Q: What surface of the target does this antibody Fv cover?

A: The target is an acyl-CoA thioesterase from Francisellaceae. The binder lies across its N-terminal segment and neighboring strands, reaching nearby loops, a helix and the C-terminal end. The structures here are modeled, so every effect on binding is a prediction rather than a measurement.

Q: Here is the target: MTTNPFKYITNIRFVDTDKYGHVNNSIYFNYFEEARTAWVYNSKQLISWAEQNSVQFVISEQCCKYILPLLHPNKIQVTQYIAKIGAASMEFEYEIRILGSDEVITRAKAKLACYNAKTGRLQKIPPQLKQLILEEND

And the starting heavy and light chains: VH: QVQLVQSGAEVKKPGASVKVSCKGSGYTSTDHTIHWVRQAPGQRLEWIGEIHPYRDVTRYNQKFKGRVTLTVDISASTAYMELSSLRSEDTAVYYCARLRITIDNIDIWGQGTLVTVSS VL: DVVMTQSPLSLPVTPGEPASISCRSSQSLEKKYTIERLNWYLQKPGQSPQLLIYGVSDRASGVPDRFSGSGSGTDFTLKISRVEAEDVGVYYCMQLRHKPPTFGQGTKVEIK

Backbone model:
Amino acid sequence: MTTNPFKYITNIRFVDTDKYGHVNNSIYFNYFEEARTAWVYNSKQLISWAEQNSVQFVISEQCCKYILPLLHPNKIQVTQYIAKIGAASMEFEYEIRILGSDEVITRAKAKLACYNAKTGRLQKIPPQLKQLILEEND
Amino acid sequence: QVQLVQSGAEVKKPGASVKVSCKGSGYTSTDHTIHWVRQAPGQRLEWIGEIHPYRDVTRYNQKFKGRVTLTVDISASTAYMELSSLRSEDTAVYYCARLRITIDNIDIWGQGTLVTVSS
Amino acid sequence: DVVMTQSPLSLPVTPGEPASISCRSSQSLEKKYTIERLNWYLQKPGQSPQLLIYGVSDRASGVPDRFSGSGSGTDFTLKISRVEAEDVGVYYCMQLRHKPPTFGQGTKVEIK
């Protein structure tokens, strides 16, 4: 697990909310996906490895605990922890807060499998890449 | 109310070691890291390293590789920095500081500990 | 290591006048979709550093509105809209984007 998690910052969109002004429960998983995507975009070595090996990251399981509602308008921080890097998998933990607040609004977990799109089989993560991910993530 | 209180000034000879303590109070969150920074006379602030109290993870500035050790006593809410094989250029004020991980700021600094290395 | 270069290094000011401090990094601090990790500290005479600004532009708790931060990438600025006598001391920028974290040389602000 990293000492300094990735902190994704975004706005809640009006279209994310229901008629009562609350963010729809299913939309939370979009925030986690956006955080993962932003994290990947900030890693040249991860992108290069994934492109060279035709790697796809696929959700195998995820869950979300809704502690407090999210309301529009607000700016939120999605904090992404790398909980575990397996042989061909990654496990993430998430917390959502209103930007600038210590109060946890949401906790979540996601497990992703790495596949080689050309072979259809699990793609092992090289030990050097695992170390890079754990040392270079802020 | 929130404080980091460091141990007192130390005078050491070259080749010795020093261990500086940093006791935290006024907060209960485990969502922080402790950073160590020094300031030699007339020099910039220089980052030494960081420790996460509950994740058993440390990181060090490579300039101090092999000479610095960061530890924590969770039950005492105290972080420690030990610097070995002291040299005269290690004479500085040593600070501990708290980084609040989720807000991403280093907000509270200890009062500083003067370490003097002289023959 | 990323070098942080402050300008000016000495800044004599008249109370009530504005002040501006520049901080330039040798490498971009930009990181997409997240906080730019550039902070400003004030070290008053005989004291430890105190946080003024974090994340380029966010004021720490209790810091007056006359302090503001701006910038992105390699160029960052701290502004004091109306300098007061209590603002004297040495101002430092600090980057935490690249390892190891590094500080600027400091800018000494004093009343002339």

How do we compare designs?

A: Each is judged against the template, the best design so far. Numbering is sequential along each chain, not by an antibody scheme.

Q: Heavy Val57, in CDR-H2, rests against target Thr3. Say we engineer in V57L: gain, loss, or no real change in binding?

A: A predicted loss. The complex cannot be placed reliably, so leucine's contacts are unknown. Its extra length may fit poorly beside the target's N-terminus.

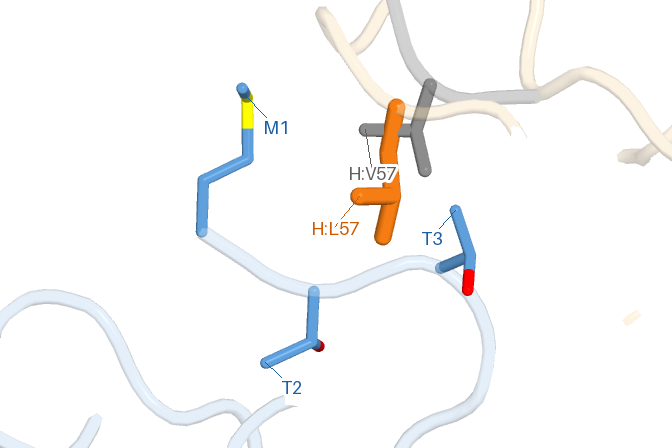
Heavy V57L near target Met1, Thr2 and Thr3, with the old side chain gray, the new one orange and target residues blue. Only one of the repeated predictions is pictured each time, with dashes for its possible hydrogen bonds; a bond that most other predictions lack is treated as absent in the text.

Q: Heavy Asp31, in CDR-H1, only grazes target Tyr81 and Arg97. Rank D31L against the template: which binds more strongly?

A: The template, by prediction. The variant has no dependable pose, but an acid plausibly suits the neighborhood of a target arginine better than a hydrocarbon does.

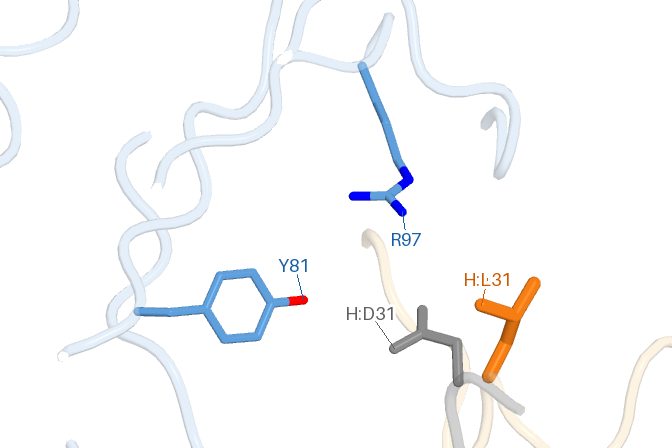
Heavy D31L with target Tyr81 and Arg97.

Q: Heavy Asp104, in CDR-H3, lies against target Lys7 and forms a salt bridge with it. Would D104Y disrupt binding?

A: Yes, binding is expected to suffer. Tyrosine's placement is uncertain, but it is bulky and neutral, so losing the charge pair is a likely cause.

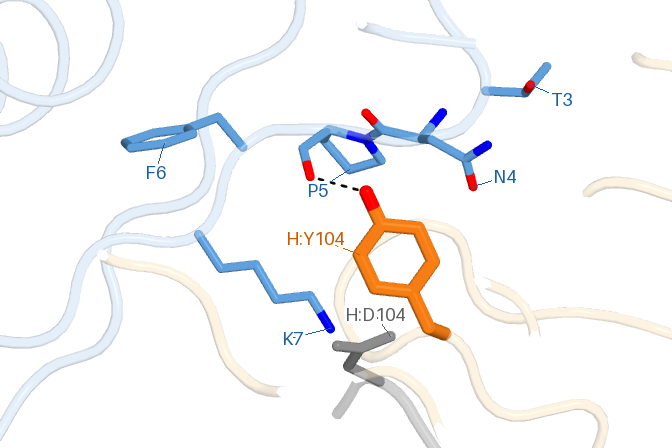
Heavy D104Y with target Thr3 through Lys7.

Q: Light Tyr33, in CDR-L1, touches target Tyr8 and Ala38 and shares a backbone hydrogen bond with target Ile9. What does Y33H do to binding?

A: It weakens predicted binding, leaving no trustworthy pose. Perhaps the smaller, more polar ring covers that patch less well.

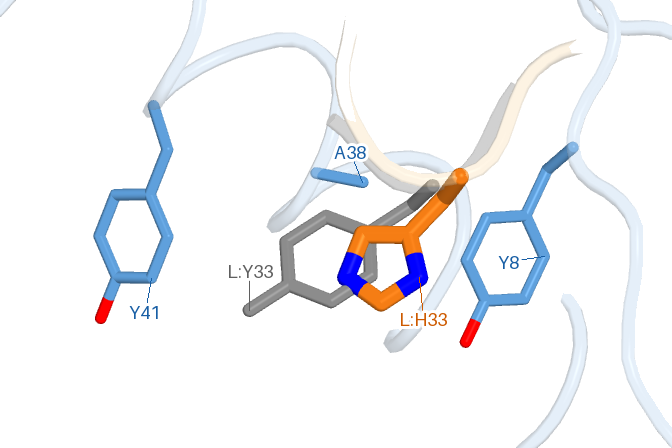
Light Y33H with target Tyr8, Ala38 and Tyr41.

Q: Heavy Arg59, in CDR-H2, touches target Glu135 and hydrogen-bonds to the backbone of target Leu134. Heavy Thr102, in CDR-H3, leans on target Arg97 while its backbone bonds to target Gln77. If R59I and T102A were the only differences from the template, would binding remain the same?

A: No, it is predicted to increase, and this design becomes the template. Heavy Ile59 now meets target Thr3, while heavy Ala102 keeps the backbone bond but leaves target Arg97. Light Tyr33 gains contact with target Tyr41 and loses its bond to target Ile9. Smaller side chains may let the loops settle better, but neither mutation can be credited alone.

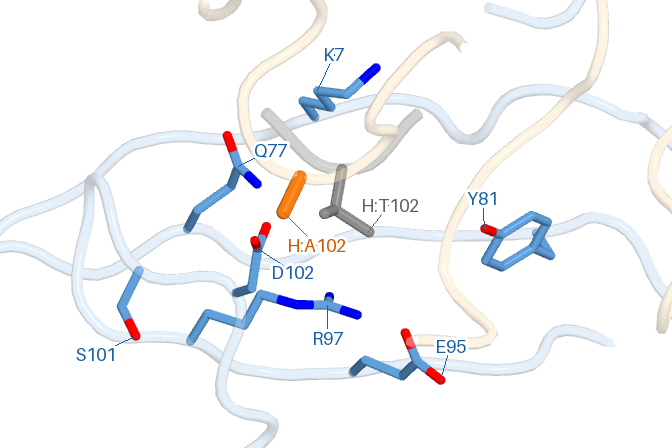
Heavy T102A with target residues including Lys7, Gln77, Arg97 and Asp102.

Q: Heavy Asp104 still pairs with target Lys7. Can you tell me how binding shifts, if at all, with D104G?

A: It shifts sharply downward in the prediction, with no reliable structure to inspect. Both tyrosine and glycine fare poorly here, which points to the missing charge. Glycine may also loosen the loop.

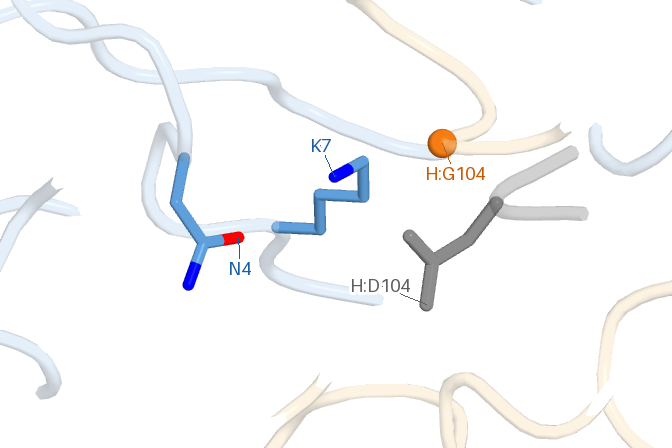
Heavy D104G with target Asn4 and Lys7.

Q: Heavy Ile101, in CDR-H3, sits against target Pro5, and its backbone bonds to target Lys7. Say we introduce I101D: gain, loss, or no real change?

A: A large computed loss. The new contacts are unresolved, but aspartate probably sacrifices nonpolar packing and puts a charge where shedding water is costly.

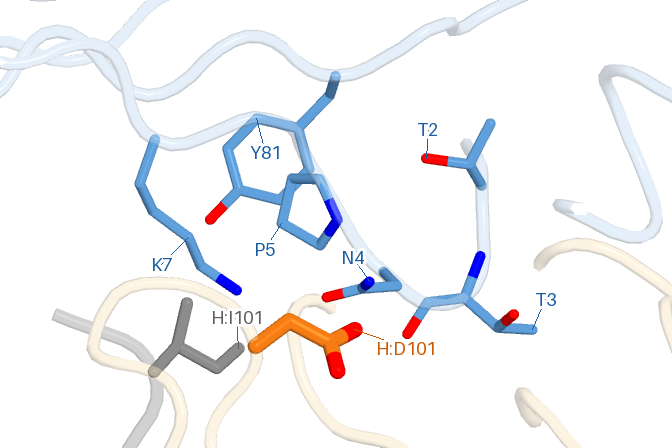
Heavy I101D with target residues including Pro5, Lys7 and Tyr81.

Q: Light Leu96, in CDR-L3, makes no consistent contact with the target. Which binds more strongly, L96T or the template?

A: The template, by a wide predicted margin. Contacts don't explain this, and the variant's pose is uncertain. Leucine might support the binding loops from within the antibody.

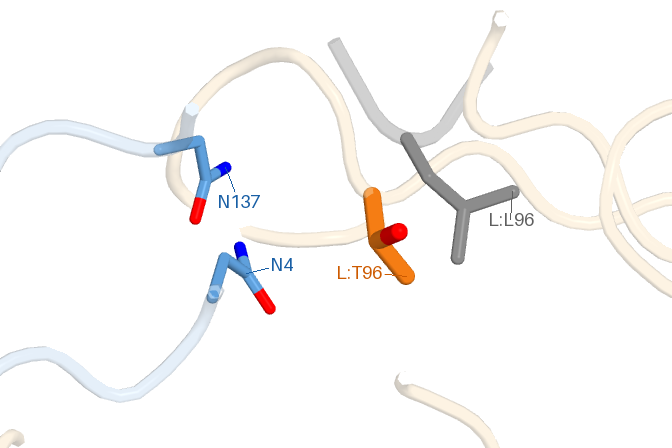
Light L96T with target Asn4 and Asn137.

Q: Light Arg37, in CDR-L1, sits near target Lys7, another positive charge. Would R37E disrupt binding?

A: Yes, severely, according to the prediction, and no convincing arrangement emerges. That charge pairing alone would suggest the opposite. Arginine may help organize the loops, or glutamate may be repelled by target Asp138.

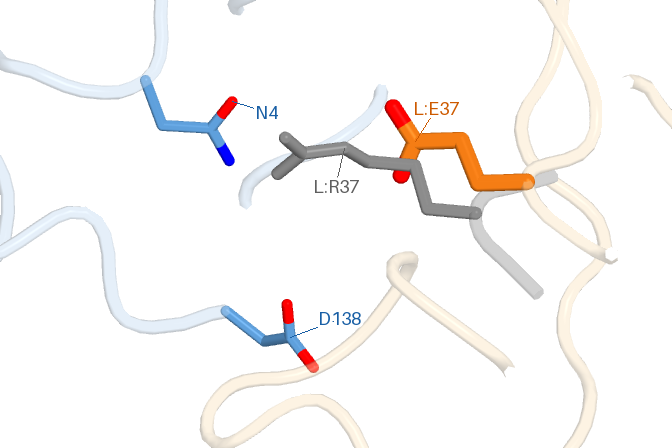
Light R37E with target Asn4 and Asp138.

Q: Heavy Ala102 bonds through its backbone to target Gln77. What does A102I do to binding?

A: It weakens modeled binding. Isoleucine reaches target Arg97, as threonine does, but the backbone bond disappears. Heavy Asp31 loses both a salt bridge to target Arg97 and its proximity to like-charged target Glu95, and light Tyr33 leaves target Tyr41. A branched side chain may crowd this spot and displace the loops.

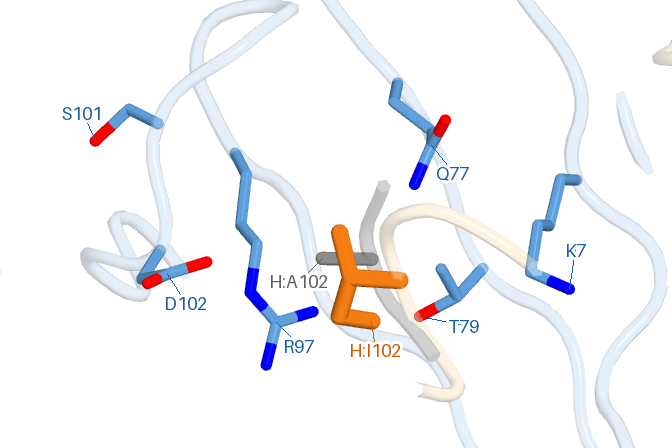
Heavy A102I with target residues including Gln77, Thr79 and Arg97.

Q: Heavy Ile59 rests on target Thr3. If I59Q were the only change, would binding stay the same?

A: No, it is expected to increase, making this the new template. Glutamine keeps the contact with target Thr3, while heavy His52 loses its own. The contacts don't clearly explain the gain, though a neutral polar side chain may suit this edge of the site.

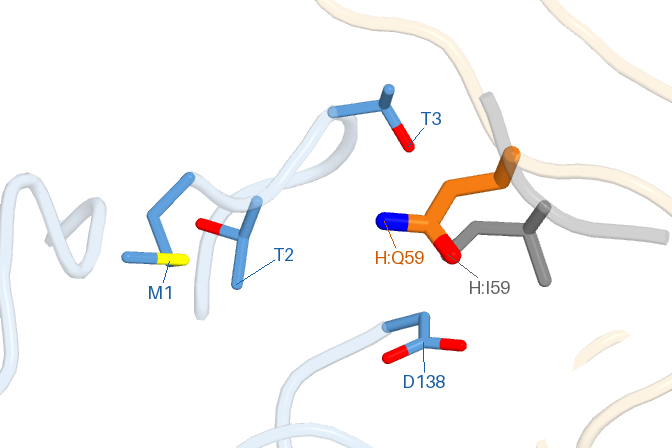
Heavy I59Q with target Met1, Thr2, Thr3 and Asp138.

Q: In this template too, heavy Asp104 forms a salt bridge with target Lys7. How does binding shift with D104G now?

A: Predicted binding again shifts far downward, without a settled pose. Heavy Gln59 apparently cannot make up for the missing aspartate.

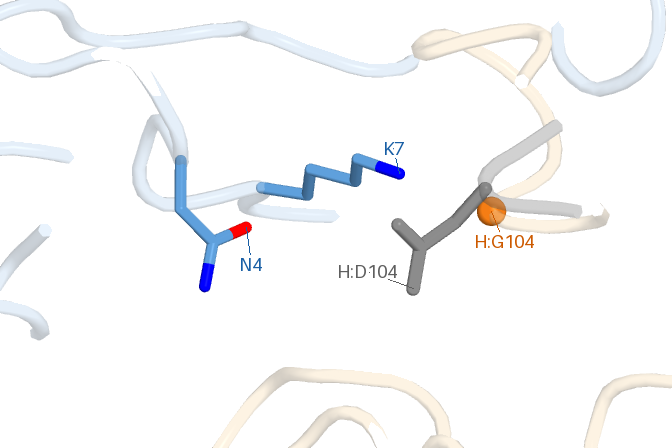
Heavy D104G beside target Asn4 and Lys7.

Q: Heavy Arg55, in CDR-H2, lies against target Tyr81 and forms a salt bridge with target Glu93. Say we make R55E: gain, loss, or no real change?

A: A large predicted loss. The variant's geometry is unclear, but reversing the charge probably turns attraction to target Glu93 into repulsion, and the shorter side chain offers less packing.

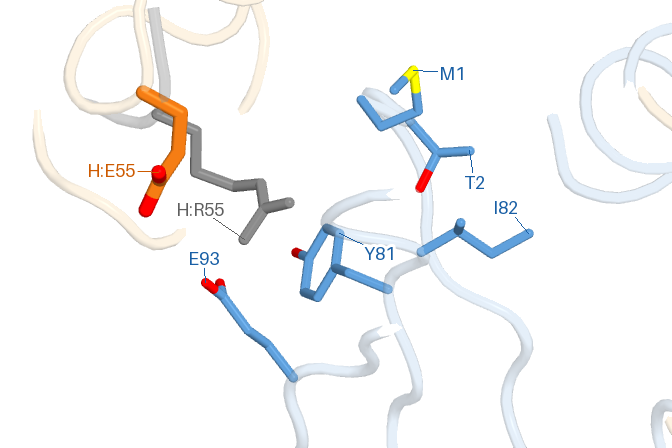
Heavy R55E, overlaid on the earlier design's pose, with target residues including Tyr81 and Glu93.

Q: Heavy Thr33, in CDR-H1, just brushes target Thr3. Rank T33D against the template: which binds more strongly?

A: The variant appears far stronger in the prediction and becomes the template. Aspartate still hardly reaches target Thr3, and the changes lie elsewhere. The backbone of heavy Thr30 now bonds to target Arg107. Heavy Asp31 trades its salt bridge with target Arg97 for a hydrogen bond from its own backbone, meets target Asp102 and moves away from target Glu95. Heavy Val57 leaves target Thr3. The benefit may therefore be indirect, through repositioning of CDR-H1.

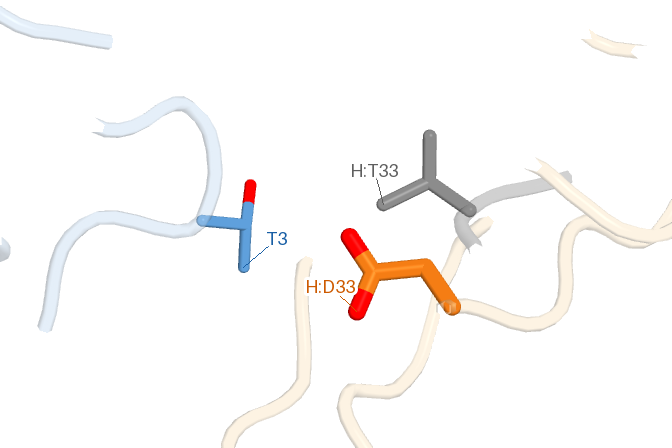
Heavy T33D with target Thr3.

Q: Which design is best overall?

A: The one carrying heavy T33D, R59Q and T102A, predicted to bind far better than the start: VH: QVQLVQSGAEVKKPGASVKVSCKGSGYTSTDHDIHWVRQAPGQRLEWIGEIHPYRDVTQYNQKFKGRVTLTVDISASTAYMELSSLRSEDTAVYYCARLRIAIDNIDIWGQGTLVTVSS VL: DVVMTQSPLSLPVTPGEPASISCRSSQSLEKKYTIERLNWYLQKPGQSPQLLIYGVSDRASGVPDRFSGSGSGTDFTLKISRVEAEDVGVYYCMQLRHKPPTFGQGTKVEIK

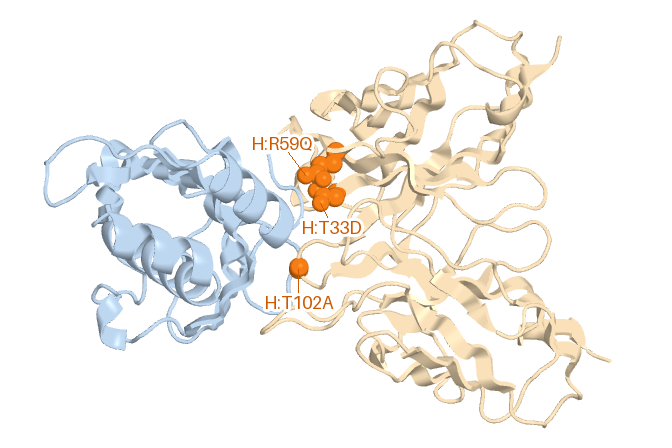
The whole final complex, with the target pale blue, the binder pale orange and side chains that differ from the start as orange spheres.

Q: What does this target want from a binder?

A: The predictions favor an interface carried mainly by the heavy chain. In the confidently modeled final complex, CDR-H1 meets target Arg97, Arg107 and the loop from Asp102 to Val104. The backbones of heavy Ile101 and Ala102 bond to target Lys7, the latter also to target Gln77. Heavy Arg55 holds target Tyr81 and Glu93, and heavy Gln59 bonds to target Asp138 and the backbone of target Met1.

On the heavy chain, they favor aspartate at 31 and 33, a positive charge at 55, compact valine at 57, polar glutamine at 59, a hydrophobic residue at 101 and a small one at 102. They also favor keeping heavy Asp104, light Arg37 and light Leu96, although none shows a direct target contact in the final model, and light Tyr33, which there touches target Asn42. The changes they most disfavor are reversing the charge of heavy Arg55 or light Arg37, making heavy Ile101 acidic, swapping light Leu96 for threonine and reducing heavy Asp104 to glycine.